# Reshaping an antibody Fv against 4a-hydroxytetrahydrobiopterin dehydratase

A glutamate stood out in the N-terminal loop of the target, a gammaproteobacterial 4a-hydroxytetrahydrobiopterin dehydratase: the starting antibody Fv gathered its CDR-H2 loop around this one acidic residue. All structures and effects on binding described here were a prediction model's estimates, not measurements.

Target sequence: MQLPTIHESWRLERNATGLARQFSFESYSQTRRFLDALADLSEREGYYPNLNFNRTQVNVGIEADAKTLGSKEYGFAAQTDTLISDRLVDEGE

Starting design: VH: EVQLLESGGGLVQPGGSLRLSCAASGFTFSSYNMAWVRQAPGKGLEWVSLLTARRGNPYYADSVKGRFTISRDNSKNTLFLQMNRLRVEDTAVYFCVRFLSPSNWYFALWGRGTLVTVSS VL: DIQMTQSPSTLSASVGDRVTMTCRASQTVFNLLAWYQQKPGKAPKLLIYQASKLQSGIPSRFSGSGSGTEFTLTISSLQPDDVATYYCQQVFMGLTFGLGTKVEIK

This is the structural model for those sequences.
């Protein structure tokens, strides 16, 4: 079976029908830039995750429509992971 | 200098074992996911195994699952691949690889490779 | 498994030519694709990540494009130093390489 290549900070939730990850930043400015990038990704993909955030943390939640996580959900998670590599502190370290 | 250096390759008979080592320097080793990629003579590239940094979860290609074990020692900046029950088709140059950053899966830093030859 | 098909298998061109090669995925990999260059006896070198982002230290004559299932690597003006085999790799579901495109100078 193929390995979905998403960051290991993503957690399976709700009996494996959702993915959630918390992103942490050093400043509000970094948090805002991540949220802006995520908004751009959402518009490009036509997919809108659940968001809960404060000045330095963003919780991103992805839920499967069909009770099974598929390519769309893993694809969004994998693309969200790429938003960090250019300018943001990775929670995994 | 950011560097990966493999060792431990050699000639071994089918059914034998080898342990490959990869010495890392010039970066915070414990922060990065790491992988092994192999290339049989005259052939293309094949991912073999990876080990995640945060949780230490190992993953294997189906062709090596149950026979190979990936591990790391962060205090020694060293990645390992234990290869058991070797087969002729495991003959390849084995590359140690670091991903581009802690948050992605692109093979940015490659060692020079170490040759494993499995032959009677 | 996501299959990666590269074409052509071998490409022959003159110094200064614009060279293109393609990579097709059996299902969408979004923009999660890399290109590597490998010279004989050497380790591969990352050229392009995220389909189109140029890795640090790589000459600007290399560019990547595409998304979803079809991707292209372009060398705007082929140089002798570009003689190599080029591999694509999807990094969405597993880590699958294509079989390579060997680039030669006529």
């Amino acid at each position: 079976m193929q390995l979905p290549t998403i960051h290991e900070s993503w957690r399976l939730e709700r009996n494996a029908t959702g993915l959630a990850r918390q992103f942490s930043f050093e400043s509000y400015s970094q948090t805002r830039r991540f949220l802006d990038a995520l908004a751009d990704l959402s518009e490009r993909e036509g997919y809108y995750p659940n968001l809960n955030f404060n000045r330095t943390q963003v919780n991103v939640g992805i839920e499967a429509d069909a009770k099974t996580l598929g390519s769309k959900e893993y694809g969004f998670a994998a693309q969200t992971d790429t938003l960090i590599s250019d300018r943001l502190v990775d929670e995994g370290e | 200098e950011v560097q990966l250096l493999e060792s431990g390759g050699g000639l071994v008979q089918p059914g034998g074992s080898l342990r490959l080592s990869c010495a890392a320097s010039g970066f915070t080793f414990s922060s990065y996911n790491m992988a092994w990629v192999r290339q049989a003579p005259g052939k293309g590239l094949e991912w073999v195994s990876l080990l995640t940094a945060r949780r230490g979860n190992p993953y294997y290609a189906d062709s090596v699952k149950g026979r190979f074990t990936i591990s790391r020692d962060n205090s020694k900046n060293t990645l390992f691949l234990q290869m058991n029950r070797l087969r002729v088709e495991d003959t390849a140059v084995y590359f140690c690889v670091r991903f581009l950053s802690p948050s992605n899966w692109y093979f940015a830093l490659w060692g020079r490779g170490t040759l494993v030859t499995v032959s009677s | 498994d996501i299959q990666m098909t590269q074409s052509p298998s071998t490409l022959s061109a003159s110094v200064g030519d614009r060279v293109t090669m393609t990579c097709r995925a059996s299902q969408t990999v979004f923009n999660l694709l890399a290109w590597y260059q490998q010279k004989p006896g050497k380790a591969p070198k990352l050229l392009i990540y995220q389909a189109s982002k140029l890795q640090s230290g790589i000459p600007s004559r290399f560019s990547g494009s595409g998304s979803g299932t079809e991707f292209t690597l372009t060398i705007s003006s082929l140089q002798p130093d570009d003689v190599a085999t080029y591999y694509c790799q999807q990094v969405f579901m597993g880590l699958t390489f294509g079989l390579g495109t060997k680039v030669e100078i006529k």

Binder residues carry H: (heavy) or L: (light), target residues have no prefix, and numbering is sequential along each chain.

The glutamate, E8, hydrogen-bonded with H:T52, H:R54 and H:R55. CDR-L3 ran alongside Q2 to T5, while H:Y59 rested on L3 and H:W105 on T5 and I6. On a target helix, L:F92 covered S71, Y74 and G75, L:F30 met G75 and Q79, and L:Q50 reached T82. Each step made replacements in the best design so far, the incumbent.

## Step 1: H:Y59F and L:G94L

This variant's predicted binding fell far short of the incumbent's. H:Y59 had leaned on L3, and L:G94 had paired backbones with it. With the tyrosine hydroxyl removed and a branched side chain replacing glycine, no reliable pose emerged to explain the loss.

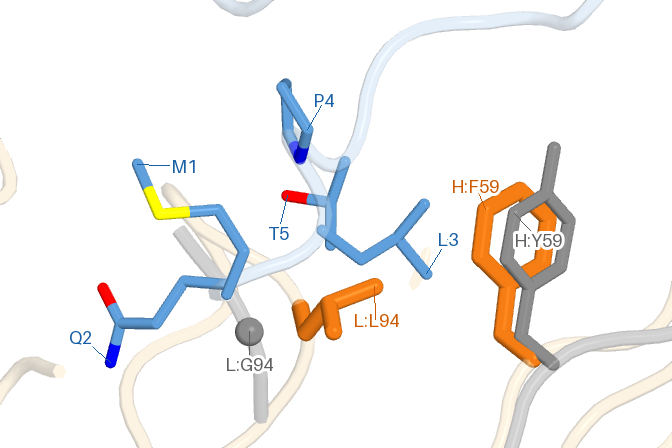
H:Y59F and L:G94L laid onto the earlier pose near M1 to T5, with old side chains gray, new ones orange and target residues blue. These views use one predicted model apiece and draw its polar contacts as dashes; a bond that most other predictions lack is treated as absent in the text.

## Step 2: H:S31K and H:G56R

Modelled with the target, this variant seemed no different as a binder, and the incumbent stayed. Before and after, H:31 lacked a stable contact and H:56 only grazed E8, so the added positive charges apparently found no firm partner. H:R54 stopped resting against E8.

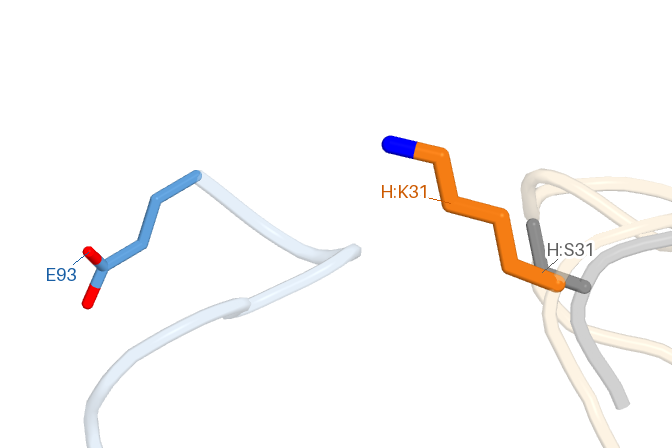
H:S31K, shown with target E93.

## Step 3: H:S30Y and L:F92Y

These replacements seemed to hurt predicted binding. H:30 stayed out of steady contact. L:Y92 still covered Y74 and G75 but lost the S71 contact and the backbone pairing with T5. The added hydroxyl may have shifted the ring on the helix, although its effect was not isolated.

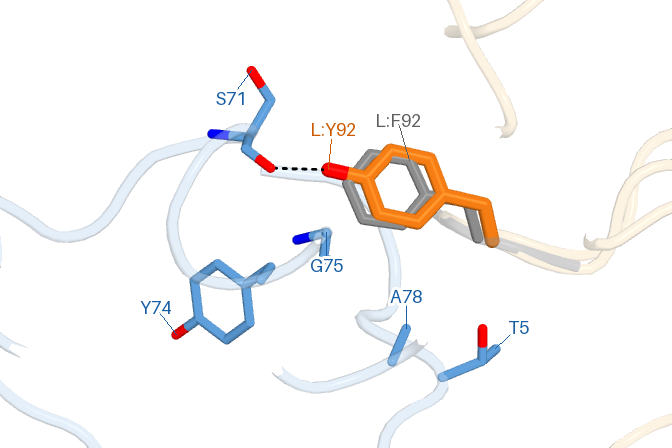
L:F92Y among target T5, S71, Y74, G75 and A78.

## Step 4: H:S31R, L:F30Y and L:F92H

With these replacements, computed affinity slipped. H:R31 found no lasting partner, and L:Y30 added E45 to its helix contacts. L:H92 kept the T5 bonds and hydrogen-bonded to S71, but left G75. Together with step 3, this suggested that a nonpolar ring suited L:92, perhaps because glycine leaves a flat patch on a helix for a ring to cover.

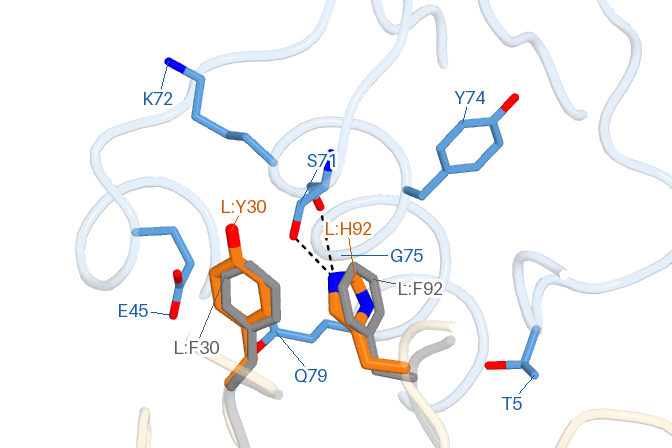
L:F92H and L:F30Y with target T5, E45, S71, Y74, G75 and Q79.

## Step 5: H:A53N, H:R55H and H:Y59V

Predicted target engagement was greatly reduced relative to the incumbent. H:A53 had skimmed E8, H:R55 had hydrogen-bonded to it, and H:Y59 had contacted L3. The variant could not be placed with confidence, so disruption at E8 and L3 remained only a plausible cause.

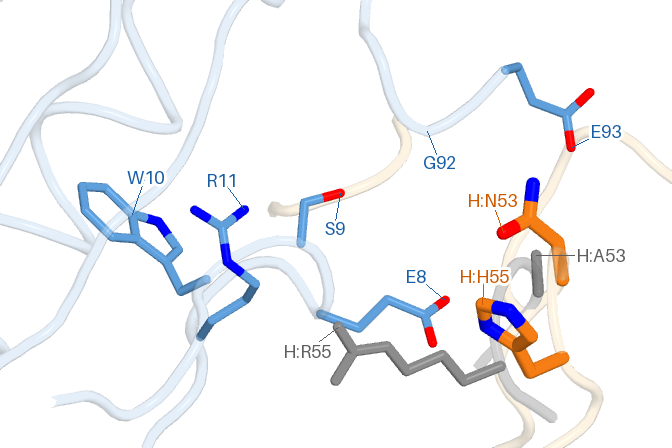
H:R55H and H:A53N laid onto the earlier pose near target E8, S9, W10 and R11.

## Step 6: H:R54S, H:Y59M and L:G94Y

This variant was expected to bind more avidly than the incumbent, and it took over. H:S54 kept the arginine's E8 contacts and added a hydrogen bond from its hydroxyl, a good partner for a carboxylate. H:M59 only brushed L3 to T5.

L:Y94 preserved glycine's backbone pairing with L3, lay against Q2 and L3, and hydrogen-bonded to the M1 backbone. Its own backbone gained a bond to T5 as L:F92 lost one. Nearby, L:M93 reached L3 and L:T96 bonded to Q2. Fuller coverage of the N-terminus probably helped, but no single replacement could claim the gain.

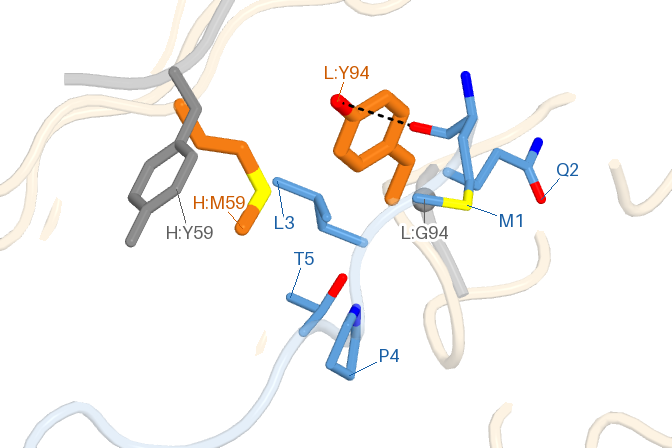
L:G94Y and H:Y59M beside target M1 to T5.

## Step 7: L:Q50Y and L:Y94M

In predicted binding, this variant underperformed the new incumbent by a wide margin. L:Q50 had sat against T82, and L:Y94 along the N-terminus. A bulky ring might have crowded the helix, or flexible methionine might have replaced tyrosine's flat face poorly, but the pose was too uncertain to tell.

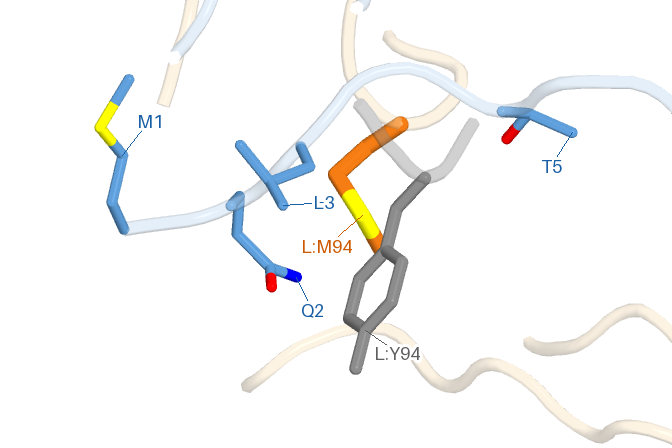
L:Y94M with target M1, Q2, L3 and T5.

## Step 8: L:F30Y and L:T96N

The modelled variant was seemingly a weaker binder. L:Y30 met G75 and Q79 as phenylalanine had, whereas L:N96 lost threonine's hydrogen bond to Q2. Bonding to T5 shifted from L:Y94 to L:V91 and L:F92, and the latter left S71. This CDR-L3 rearrangement may have mattered, though either replacement could have caused it.

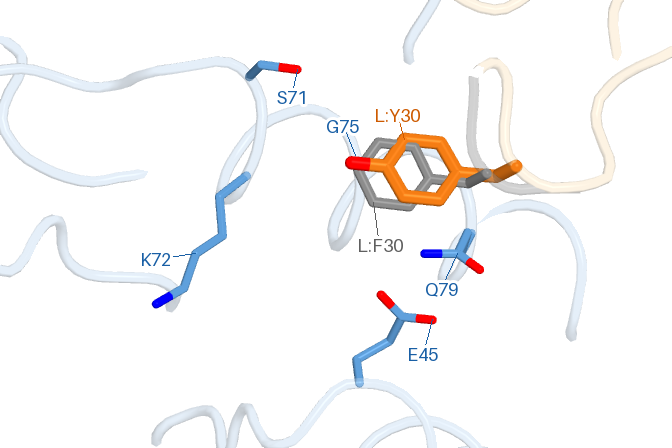
L:F30Y near target E45, G75 and Q79.

## Step 9: H:P58T and H:S101G

This pair seemed to help predicted binding and was carried forward. H:58 made no persistent contact in either form. In CDR-H3, H:G101 paired backbones with D86, where serine had held nothing steadily.

More of the target's C-terminal tail joined in: H:T28 hydrogen-bonded to D90, H:Y32 met L88, and H:R98 formed a salt bridge with E91. Meanwhile, H:S54 lost its backbone bond to E8. Glycine's conformational freedom plausibly let CDR-H3 approach the tail, but removing the rigid proline from CDR-H2 may also have contributed.

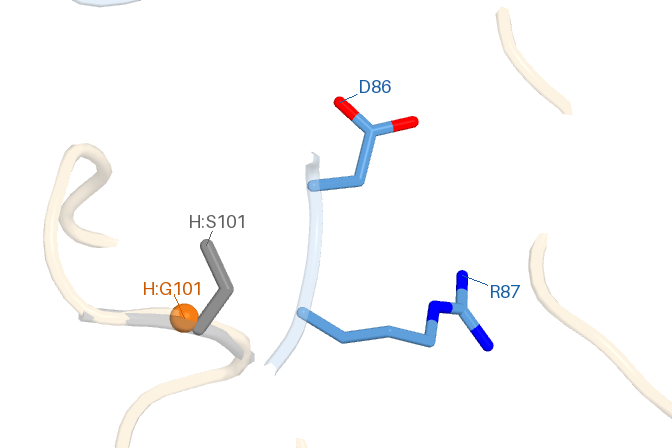
H:S101G beside target D86 and R87.

## Step 10: H:P102T and H:S103H

With these replacements, computed affinity was preserved, and the incumbent remained. H:T102 gave up proline's backbone bond to H7 and its L88 contact. The larger H:H103 kept I84, reached H7 and hydrogen-bonded to R21, while other residues lost contacts with D86 and R87. Gains and losses apparently cancelled.

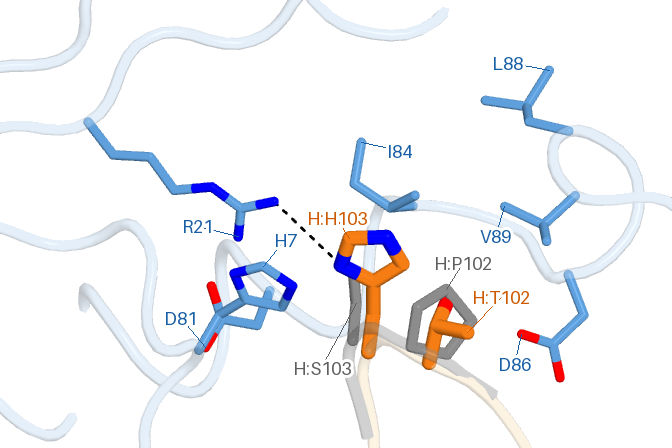
H:S103H and H:P102T with target H7, R21, I84, D86 and L88.

## Step 11: H:T52L and H:R55Y

Modelled engagement dropped far below the incumbent's. Both new residues still touched E8, but H:L52 lacked threonine's hydrogen-bonding hydroxyl, and H:Y55 lost arginine's bond to the E8 backbone. Contacts with R87, L88 and E91 also disappeared. Surrounding the glutamate with bulk seemed a poor substitute for giving it polar partners.

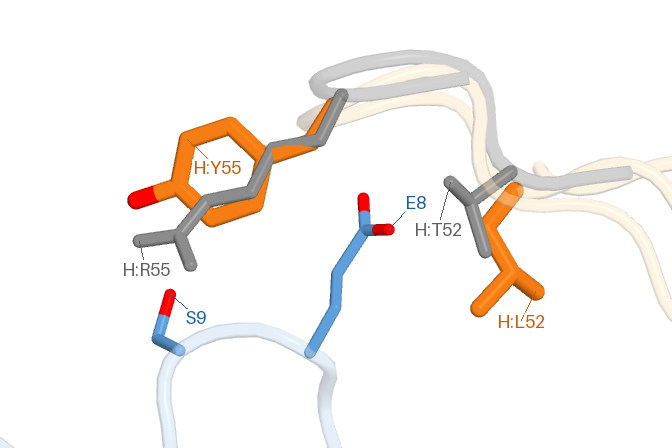
H:R55Y and H:T52L beside target E8 and S9.

## Step 12: H:R55G, H:M59Y and L:Y94G

This variant was predicted to bind far less avidly than the incumbent. H:G55 let go of E8, and L:G94 retained only a glancing contact with L3, while L:D1 and L:I2 lost their bonds to Q2. H:Y59 met L3 as methionine had. Loosening both ends of the N-terminal segment probably outweighed the contacts gained elsewhere.

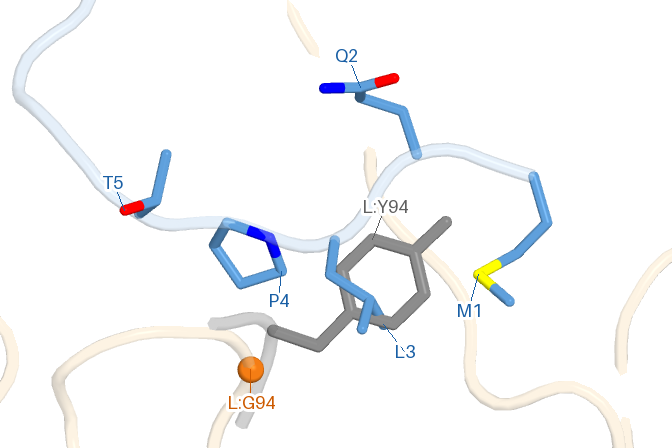
L:Y94G alongside target M1 to T5.

## Step 13: H:T28L, H:P102A and L:T96I

This variant's predicted binding paralleled that of the incumbent, which was kept. H:L28 lost the D90 hydrogen bond, H:A102 traded H7 and L88 for a backbone bond to D86, and L:96 stayed at the fringe of Q2. L:Y94 gained a bond to M1 as L:Q55 lost one to R87. The D90 bond and the proline thus appeared dispensable in this combination.

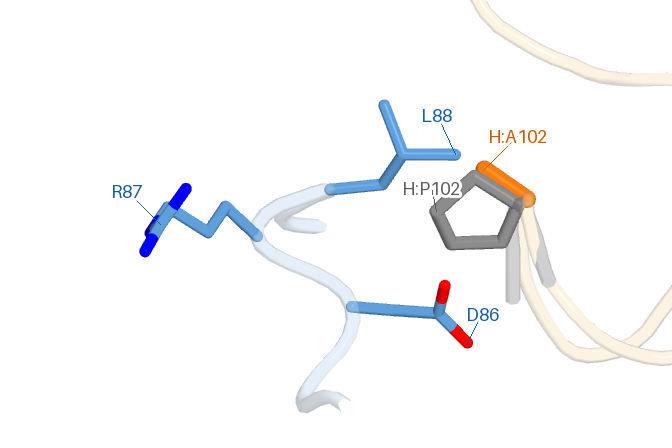
H:P102A with target D86, R87 and L88.

## Step 14: H:R55G, H:M59Y and H:G101S

Modelled in complex, this variant seemed a much weaker binder. H:G55 again released E8, and H:Y59 scarcely reached L3. H:S101 touched S85 instead of pairing with D86, and the L88, D90 and E91 contacts from step 9 vanished. Because H:T58 was still present, this supported a link between H:G101 and the tail, though the accompanying replacements clouded it.

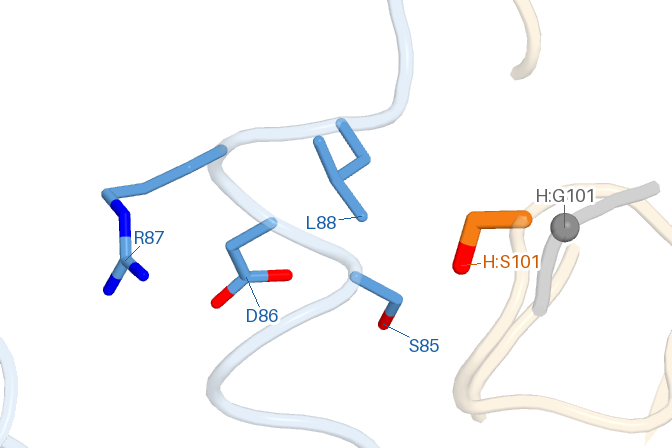
H:G101S near target S85 to L88.

## Step 15: L:N31K and L:Y94G

These replacements appeared to hurt computed binding. L:K31 lost a faint contact with Q79. L:G94 kept the backbone pairing with L3 but surrendered tyrosine's packing against Q2 and L3, and its T5 bond passed to L:V91 and L:F92. H:T28 also released D90. Since L:N31 had been marginal, the missing ring was the likelier cause.

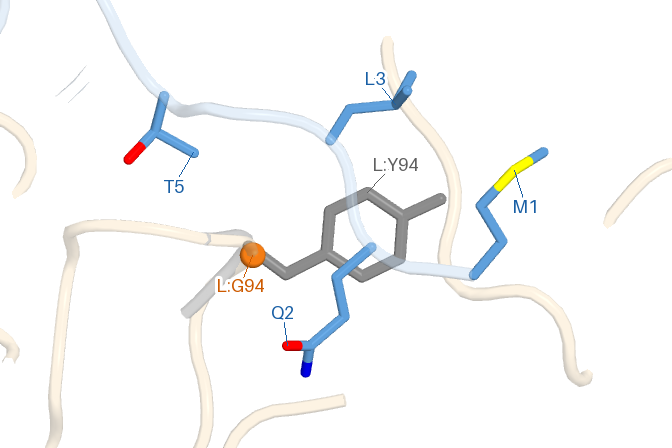
L:Y94G with target M1, Q2, L3 and T5.

## The final design

The best design came from step 9 and carried H:R54S, H:P58T, H:Y59M, H:S101G and L:G94Y. It was predicted to bind far better than the start, with a confidently modelled interface.

Final sequence: VH: EVQLLESGGGLVQPGGSLRLSCAASGFTFSSYNMAWVRQAPGKGLEWVSLLTASRGNTMYADSVKGRFTISRDNSKNTLFLQMNRLRVEDTAVYFCVRFLGPSNWYFALWGRGTLVTVSS VL: DIQMTQSPSTLSASVGDRVTMTCRASQTVFNLLAWYQQKPGKAPKLLIYQASKLQSGIPSRFSGSGSGTEFTLTISSLQPDDVATYYCQQVFMYLTFGLGTKVEIK

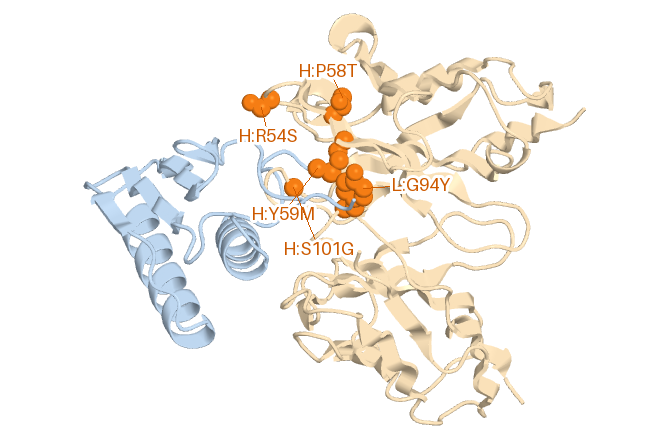
The final complex, with the target pale blue, the binder pale orange and side chains that differ from the start as orange spheres.

## What this target wanted from a binder

The predictions favored holding both terminal loops and the helix face together. Along Q2 to T5, that meant backbone pairing with CDR-L3 and a tyrosine at L:94, supported by hydrophobic H:M59 and H:W105. Around E8, they favored hydrogen-bond donors, notably threonine at H:52 and arginine at H:55. On the helix, phenylalanines at L:30 and L:92 fared better than the more polar rings tried.

At the acidic C-terminal tail, the favored arrangement paired the H:G101 backbone with D86, laid H:Y32 against L88, and supplied positive charge from H:R98 to E91 and from L:K53 to D86. H:28, H:102 and H:103 tolerated the replacements tested.

The predictions argued against removing H:R55 or L:Y94, or trading E8's polar partners for bulk, and showed no reward for positive charges without a partner. Because replacements always came in groups, these preferences remained inferences about each position.